Student: Which surface does this nanobody cover on its target, a ribbon-helix-helix domain-containing protein from Cyanophyceae?

The target is: MPAKLPRIVVYLPEELKADLERLAKSHHRPVSNMVLTLIQEAVDEAKSEGRIQSEDRSHQQKSDSNQQD

The starting nanobody is: QVQLQESGGGLVQAGGSLRLSCAASGITGYVDAAAWYRQTPGKQRERIAIIKLLGRTRYVDSVKGRFTISRDDAKNTMYLQMNSLIPEDTAVYYCNLKVSDNPYVEDFWGRGTQVTVSS

Tutor: Numbering each chain sequentially, it covers a mostly helical stretch of the target from His27 to Glu45, including a loop around Arg29, plus the loop residue Leu5. All structures and outcomes here are model predictions, untested by experiment.

Student: Might the first step, L53S+V99I, be expected to bind more poorly?

Tutor: Yes, poorer binding is expected. Leu53 in CDR2 nestles against target His27, Arg29, Met34 and Thr37, while Val99 in CDR3 has no stable contact. The variant finds no reliable pose, so neither change can be singled out.

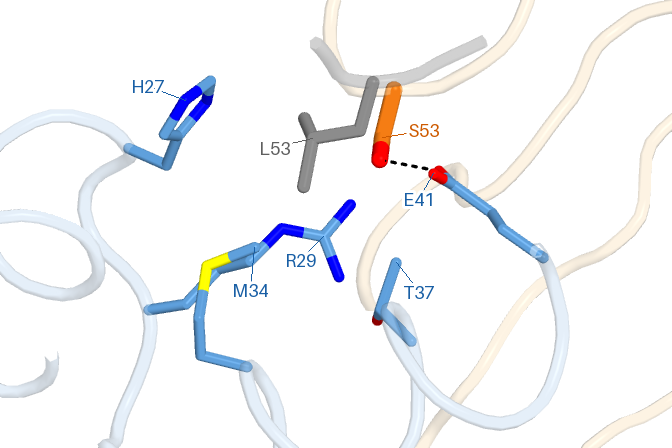
L53S near target His27, Arg29, Met34 and Thr37, with the old side chain gray, the new orange and target residues blue. Only one of the repeated predictions is pictured each time, with dashes for its possible hydrogen bonds; the text follows the consensus of the predictions, so the two can differ.

Student: Is K98Q+F108I worth synthesizing for tighter binding?

Tutor: Probably not; predicted binding looks unchanged. In CDR3, Lys98 only grazes target Gln40 and Asp44, glutamine grazes Gln40, and position 108 makes no lasting contact either way. Binder Arg47 and Lys52 gain salt bridges to Asp44, without evident benefit.

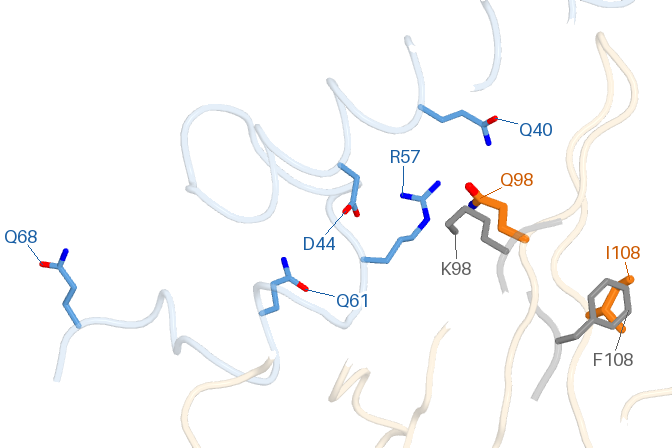
K98Q+F108I with target Gln40 and Asp44.

Student: Does L53Q+V105Y hold on more tightly?

Tutor: Seemingly not; its predicted grip loosens. Leu53's greasy side chain turns polar, and CDR3's Val105, which rests on target Leu36, becomes bulkier. Either could disturb packing, but no dependable pose emerges to show how.

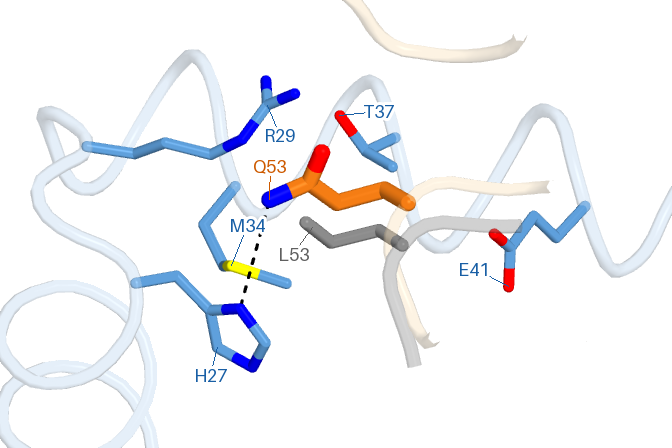
L53Q with target His27, Arg29, Met34, Thr37 and Glu41.

Student: Can D32K+K98R out-bind the running best, still our starting design?

Tutor: No, it is predicted to fall short, and its placement is uncertain. Asp32 in CDR1 forms a salt bridge with target Arg29 and a hydrogen bond with Thr37. Lysine there would plausibly repel Arg29, whereas the change at 98 keeps its charge.

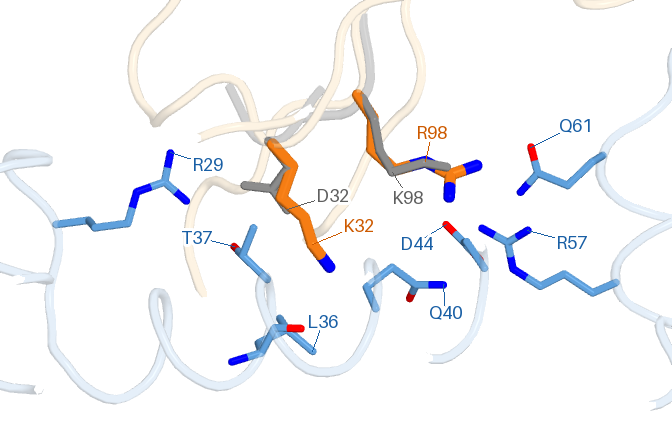
D32K+K98R laid onto the earlier pose, with target Arg29, Thr37, Gln40 and Asp44.

Student: Up, down or flat: binding after K52Y+K98R?

Tutor: Far up in the prediction, making this the running best. In CDR2, Tyr52 gives up lysine's salt bridge to target Glu45, but lies against Glu41 and Asp44 and hydrogen-bonds to Asp44. Arg98 forms a salt bridge with Asp44, which lysine only brushed, as does framework Arg47. Surrounding that carboxylate with donors and positive charge probably helps, though the two changes share the credit.

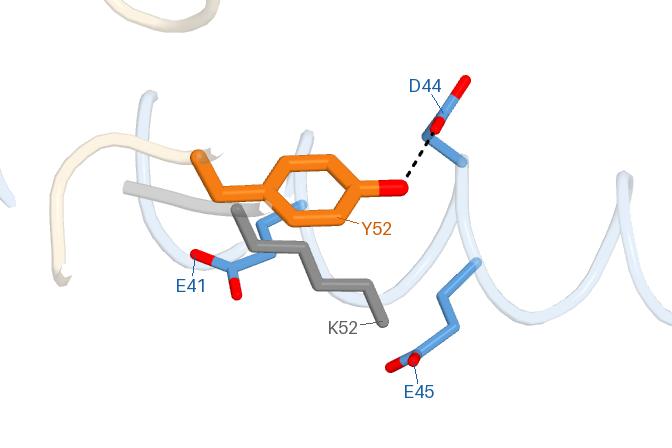
K52Y with target Glu41, Asp44 and Glu45.

Student: How would you sort Y30T+N102W, built on that design: stronger, weaker or no change?

Tutor: A much weaker binder, as modelled. CDR1's Tyr30 spreads over target Arg29, Pro30 and Asn33; threonine offers just a hydrogen bond to Arg29. In CDR3, tryptophan packs against target Ser32 and Asn33 but loses Asn102's hydrogen bonds to them. The pose also moves.

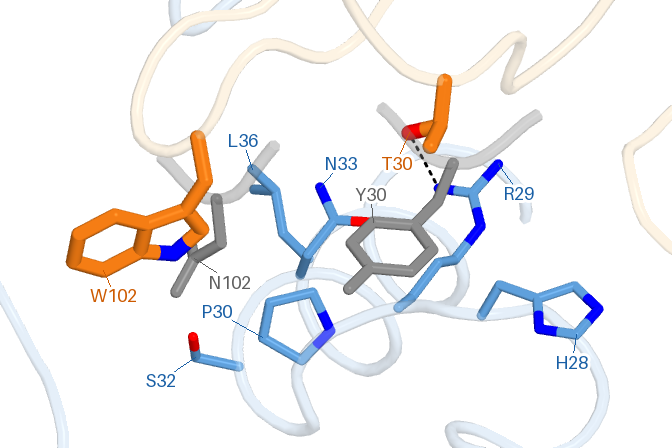
Y30T+N102W with target Arg29, Pro30, Ser32 and Asn33.

Student: Should I expect poorer binding from Y30K+L53A?

Tutor: Yes, far poorer binding is expected. Lys30 hydrogen-bonds to target His28's backbone and lies along Arg29, but leaves Pro30 and Asn33. Ala53 hardly reaches leucine's former partners. Lost packing at both sites is a likely cause.

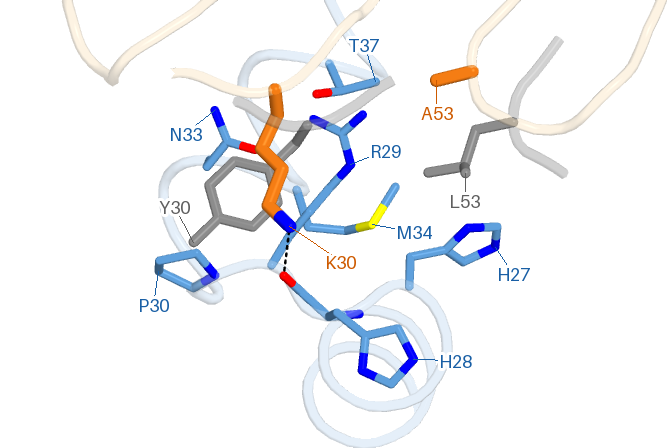
Y30K+L53A with target His27, His28, Arg29, Pro30 and Thr37.

Student: Would L54S+R58T be worth making for a tighter grip?

Tutor: Probably not; computed binding is similar. In CDR2, Leu54 leaves target His27 and Leu38, with serine merely skimming Glu41, and Thr58 drops arginine's salt bridge to Glu45. Those contacts appear dispensable here.

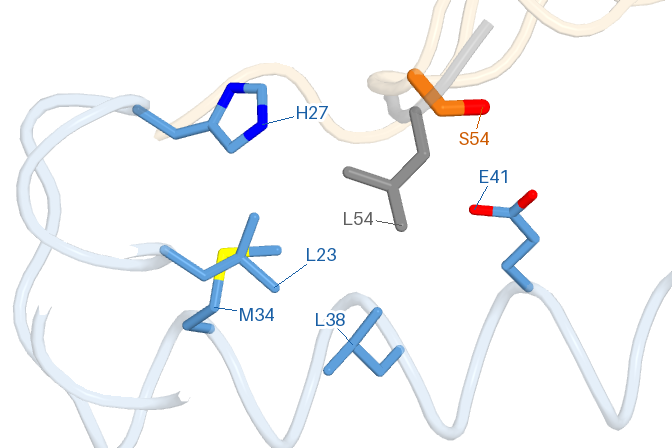
L54S with target His27, Leu38 and Glu41.

Student: Does Y52G+N102G grip more firmly?

Tutor: Seemingly not; the modelled hold weakens. Without side chains, position 52 loses its hydrogen bond to target Asp44, and 102 its bonds to Ser32 and Asn33. Binder Arg98 also lets go of Asp44, suggesting that tyrosine supports that salt bridge.

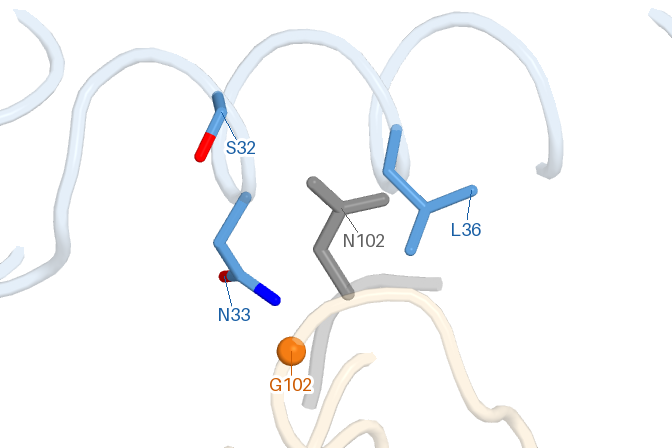
N102G with target Ser32, Asn33 and Leu36.

Student: Can D32R+R58Y beat the running best?

Tutor: No, it is predicted to fall far short, with no trustworthy pose. Both changes remove salt bridges, to target Arg29 and Glu45 respectively, and binder Arg32 would again put like charges together.

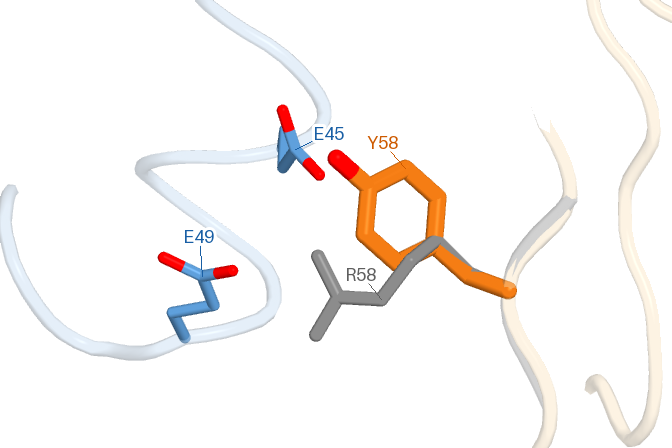
R58Y laid onto the earlier pose, with target Glu45 and Glu49.

Student: Is binding up, down or flat with N102G+P103V?

Tutor: Sharply down, by prediction. Gly102 loses the hydrogen bonds to target Ser32 and Asn33, while valine keeps proline's contact with Leu5. Proline may help shape CDR3, but contacts alone don't explain so large a drop.

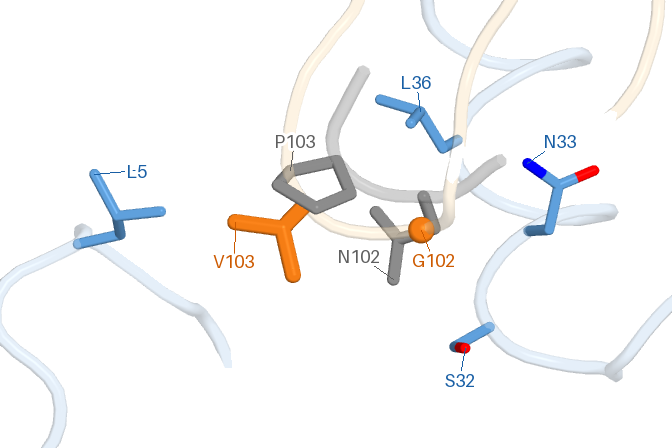
N102G+P103V with target Leu5, Ser32, Asn33 and Leu36.

Student: Which bin takes Y52D+Y104F: stronger, weaker or no change?

Tutor: Much weaker, in the model, and without a settled pose. Asp52 would bring negative charge beside target Glu41, Asp44 and Glu45. That seems more disruptive than removing the hydroxyl from CDR3's Tyr104, which leans on target Leu5.

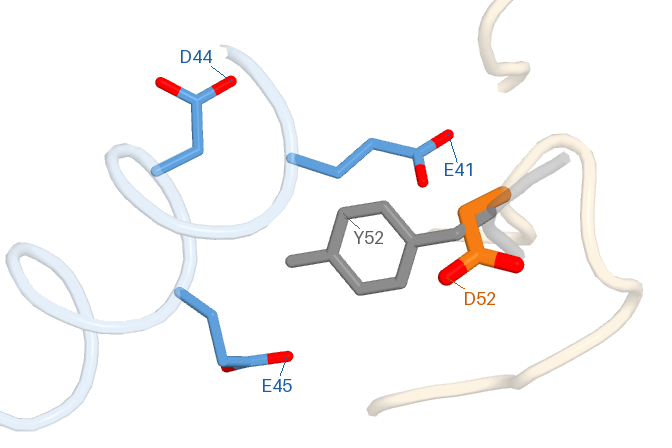
Y52D with target Glu41, Asp44 and Glu45.

Student: Might L53M+R58Y bind more poorly?

Tutor: Yes, much poorer binding is expected, and no convincing pose appears. Methionine keeps position 53 hydrophobic but alters its shape against target Met34 and Thr37. Tyr58 loses the Glu45 salt bridge, yet so did the tolerated threonine, so bulk is the likelier problem if that position matters.

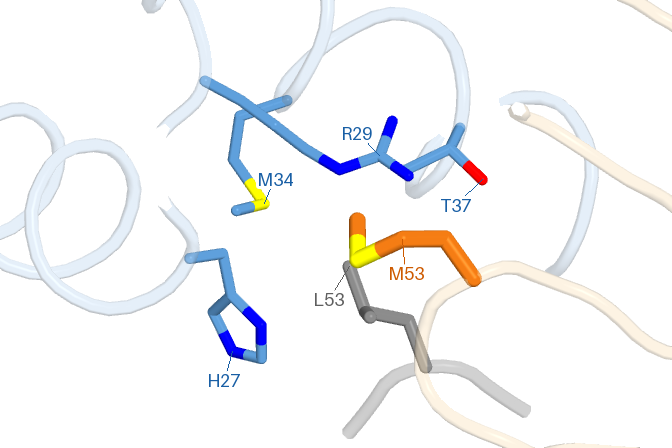
L53M with target His27, Arg29, Met34 and Thr37.

Student: Is Y30N+L54W worth synthesizing?

Tutor: No, it is predicted to bind far worse, with no clear placement. Asn30 removes the ring covering target Arg29 and Pro30, and Trp54 may crowd His27 and Leu38, where the smaller serine was tolerated.

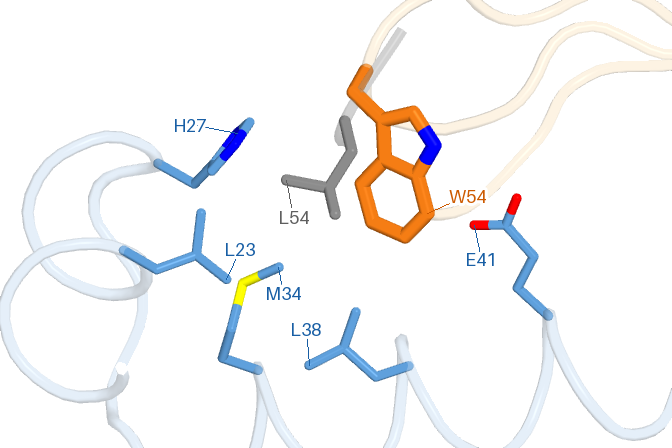
L54W with target His27, Met34, Leu38 and Glu41.

Student: Does Y52F+L53G hold the target more tightly?

Tutor: Seemingly not; its computed grip loosens greatly. Phe52 still lies on target Glu41 and Asp44 but lacks the hydroxyl for a hydrogen bond, and Gly53 makes only glancing contact. The binder shifts, its Asp32 leaving target Thr37 and its Arg58 losing the Glu45 salt bridge.

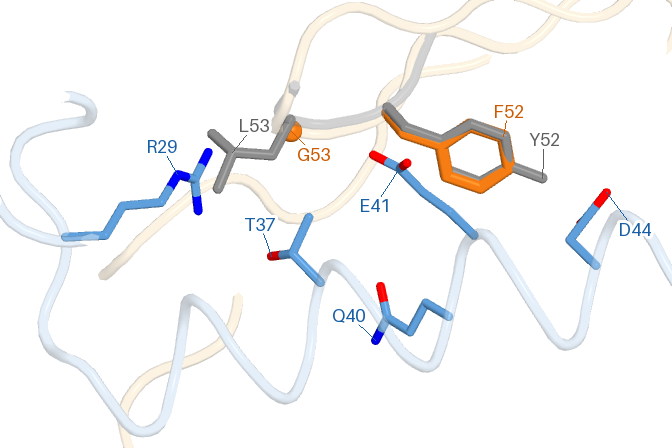
Y52F+L53G, with the old binder laid onto the new pose, near target Thr37, Glu41 and Asp44.

Student: Can L53S+N102G out-bind the running best?

Tutor: Yes, it is predicted to, and it becomes the running best. Ser53 trades leucine's broad packing for a hydrogen bond and close contact with target Thr37, while Gly102 only brushes Leu36. The pose shifts, bringing binder Asp32 against target Gln40 and binder Leu54 against Met34. Both changes appeared in weaker variants before, so their value seems to depend on context, perhaps on this repositioning.

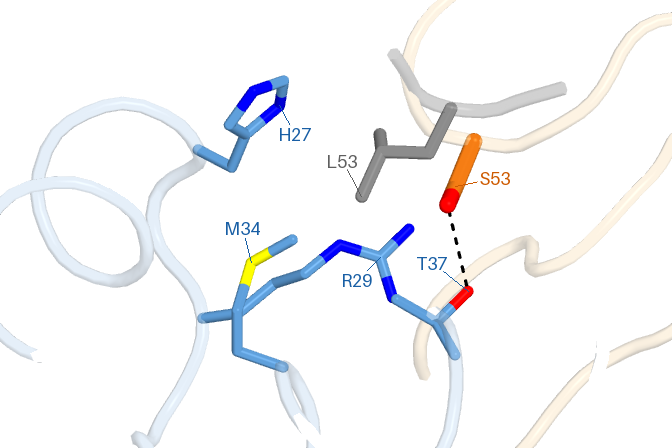
L53S with target His27, Arg29, Met34 and Thr37.

Student: From there, up, down or flat after Y104K+V105I?

Tutor: Flat, as computed. Lys104 gives up tyrosine's contact with target Leu5, while Ile105 keeps valine's contact with Gln40 and adds Leu36. The effects may cancel, or both may be small.

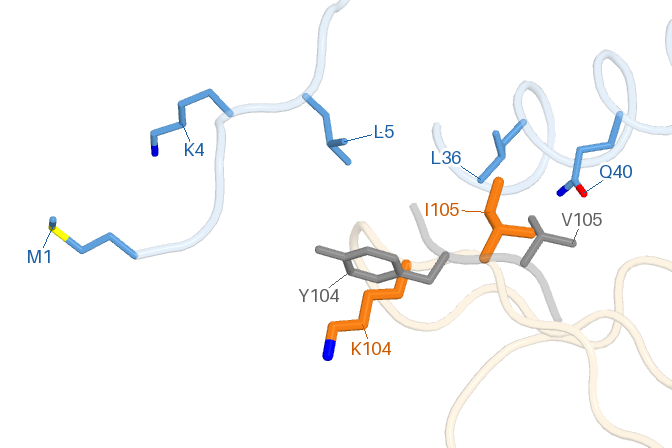
Y104K+V105I with target Leu5, Leu36 and Gln40.

Student: Sort D32W+S100L: stronger, weaker or no change?

Tutor: A far weaker predicted binder, lacking a credible pose. Tryptophan cannot reproduce Asp32's salt bridge to target Arg29, and leucine's side chain cannot replace the hydrogen bond from CDR3's Ser100 to target Asn33. Both put hydrophobic bulk into polar sites.

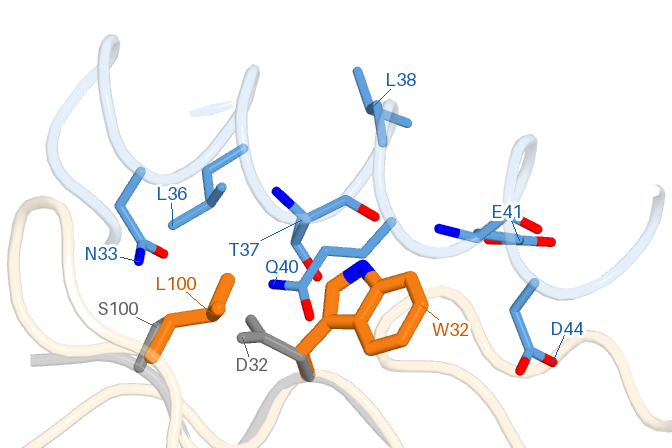
D32W+S100L laid onto the earlier pose, with target Asn33, Thr37 and Gln40.

Student: Which design is best overall?

Tutor: The one carrying K52Y+L53S+K98R+N102G. It is predicted to bind far better than the start, with moderate confidence in its interface.

Its sequence is: QVQLQESGGGLVQAGGSLRLSCAASGITGYVDAAAWYRQTPGKQRERIAIIYSLGRTRYVDSVKGRFTISRDDAKNTMYLQMNSLIPEDTAVYYCNLRVSDGPYVEDFWGRGTQVTVSS

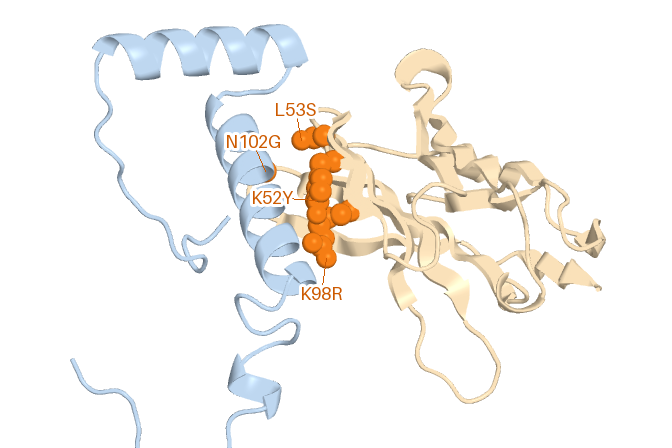
The final complex, with the target pale blue, the binder pale orange and side chains that differ from the start as orange spheres.

Student: So what does this target want from a binder?

Tutor: Since changes came in pairs, each preference is an inference. The predictions favor an aromatic ring at binder position 30 over target Arg29 and Pro30, and aspartate at 32 to meet Arg29, Thr37 and Gln40. Facing the target's acidic Glu41, Asp44 and Glu45, they favor tyrosine at 52 with arginines nearby. Arg98 arrived with Tyr52, though its salt bridge is not among the final design's contacts. Serine at 53 suits target Thr37 when paired with glycine at 102, and binder Ser100 and Pro103 seem worth keeping for target Asn33 and Leu5. Positions 54, 58, 104 and 105 accept some substitutions. The predictions argue against positive charge or bulk at 32, an acid or loss of the hydroxyl at 52, and large aromatics at 54 or 58.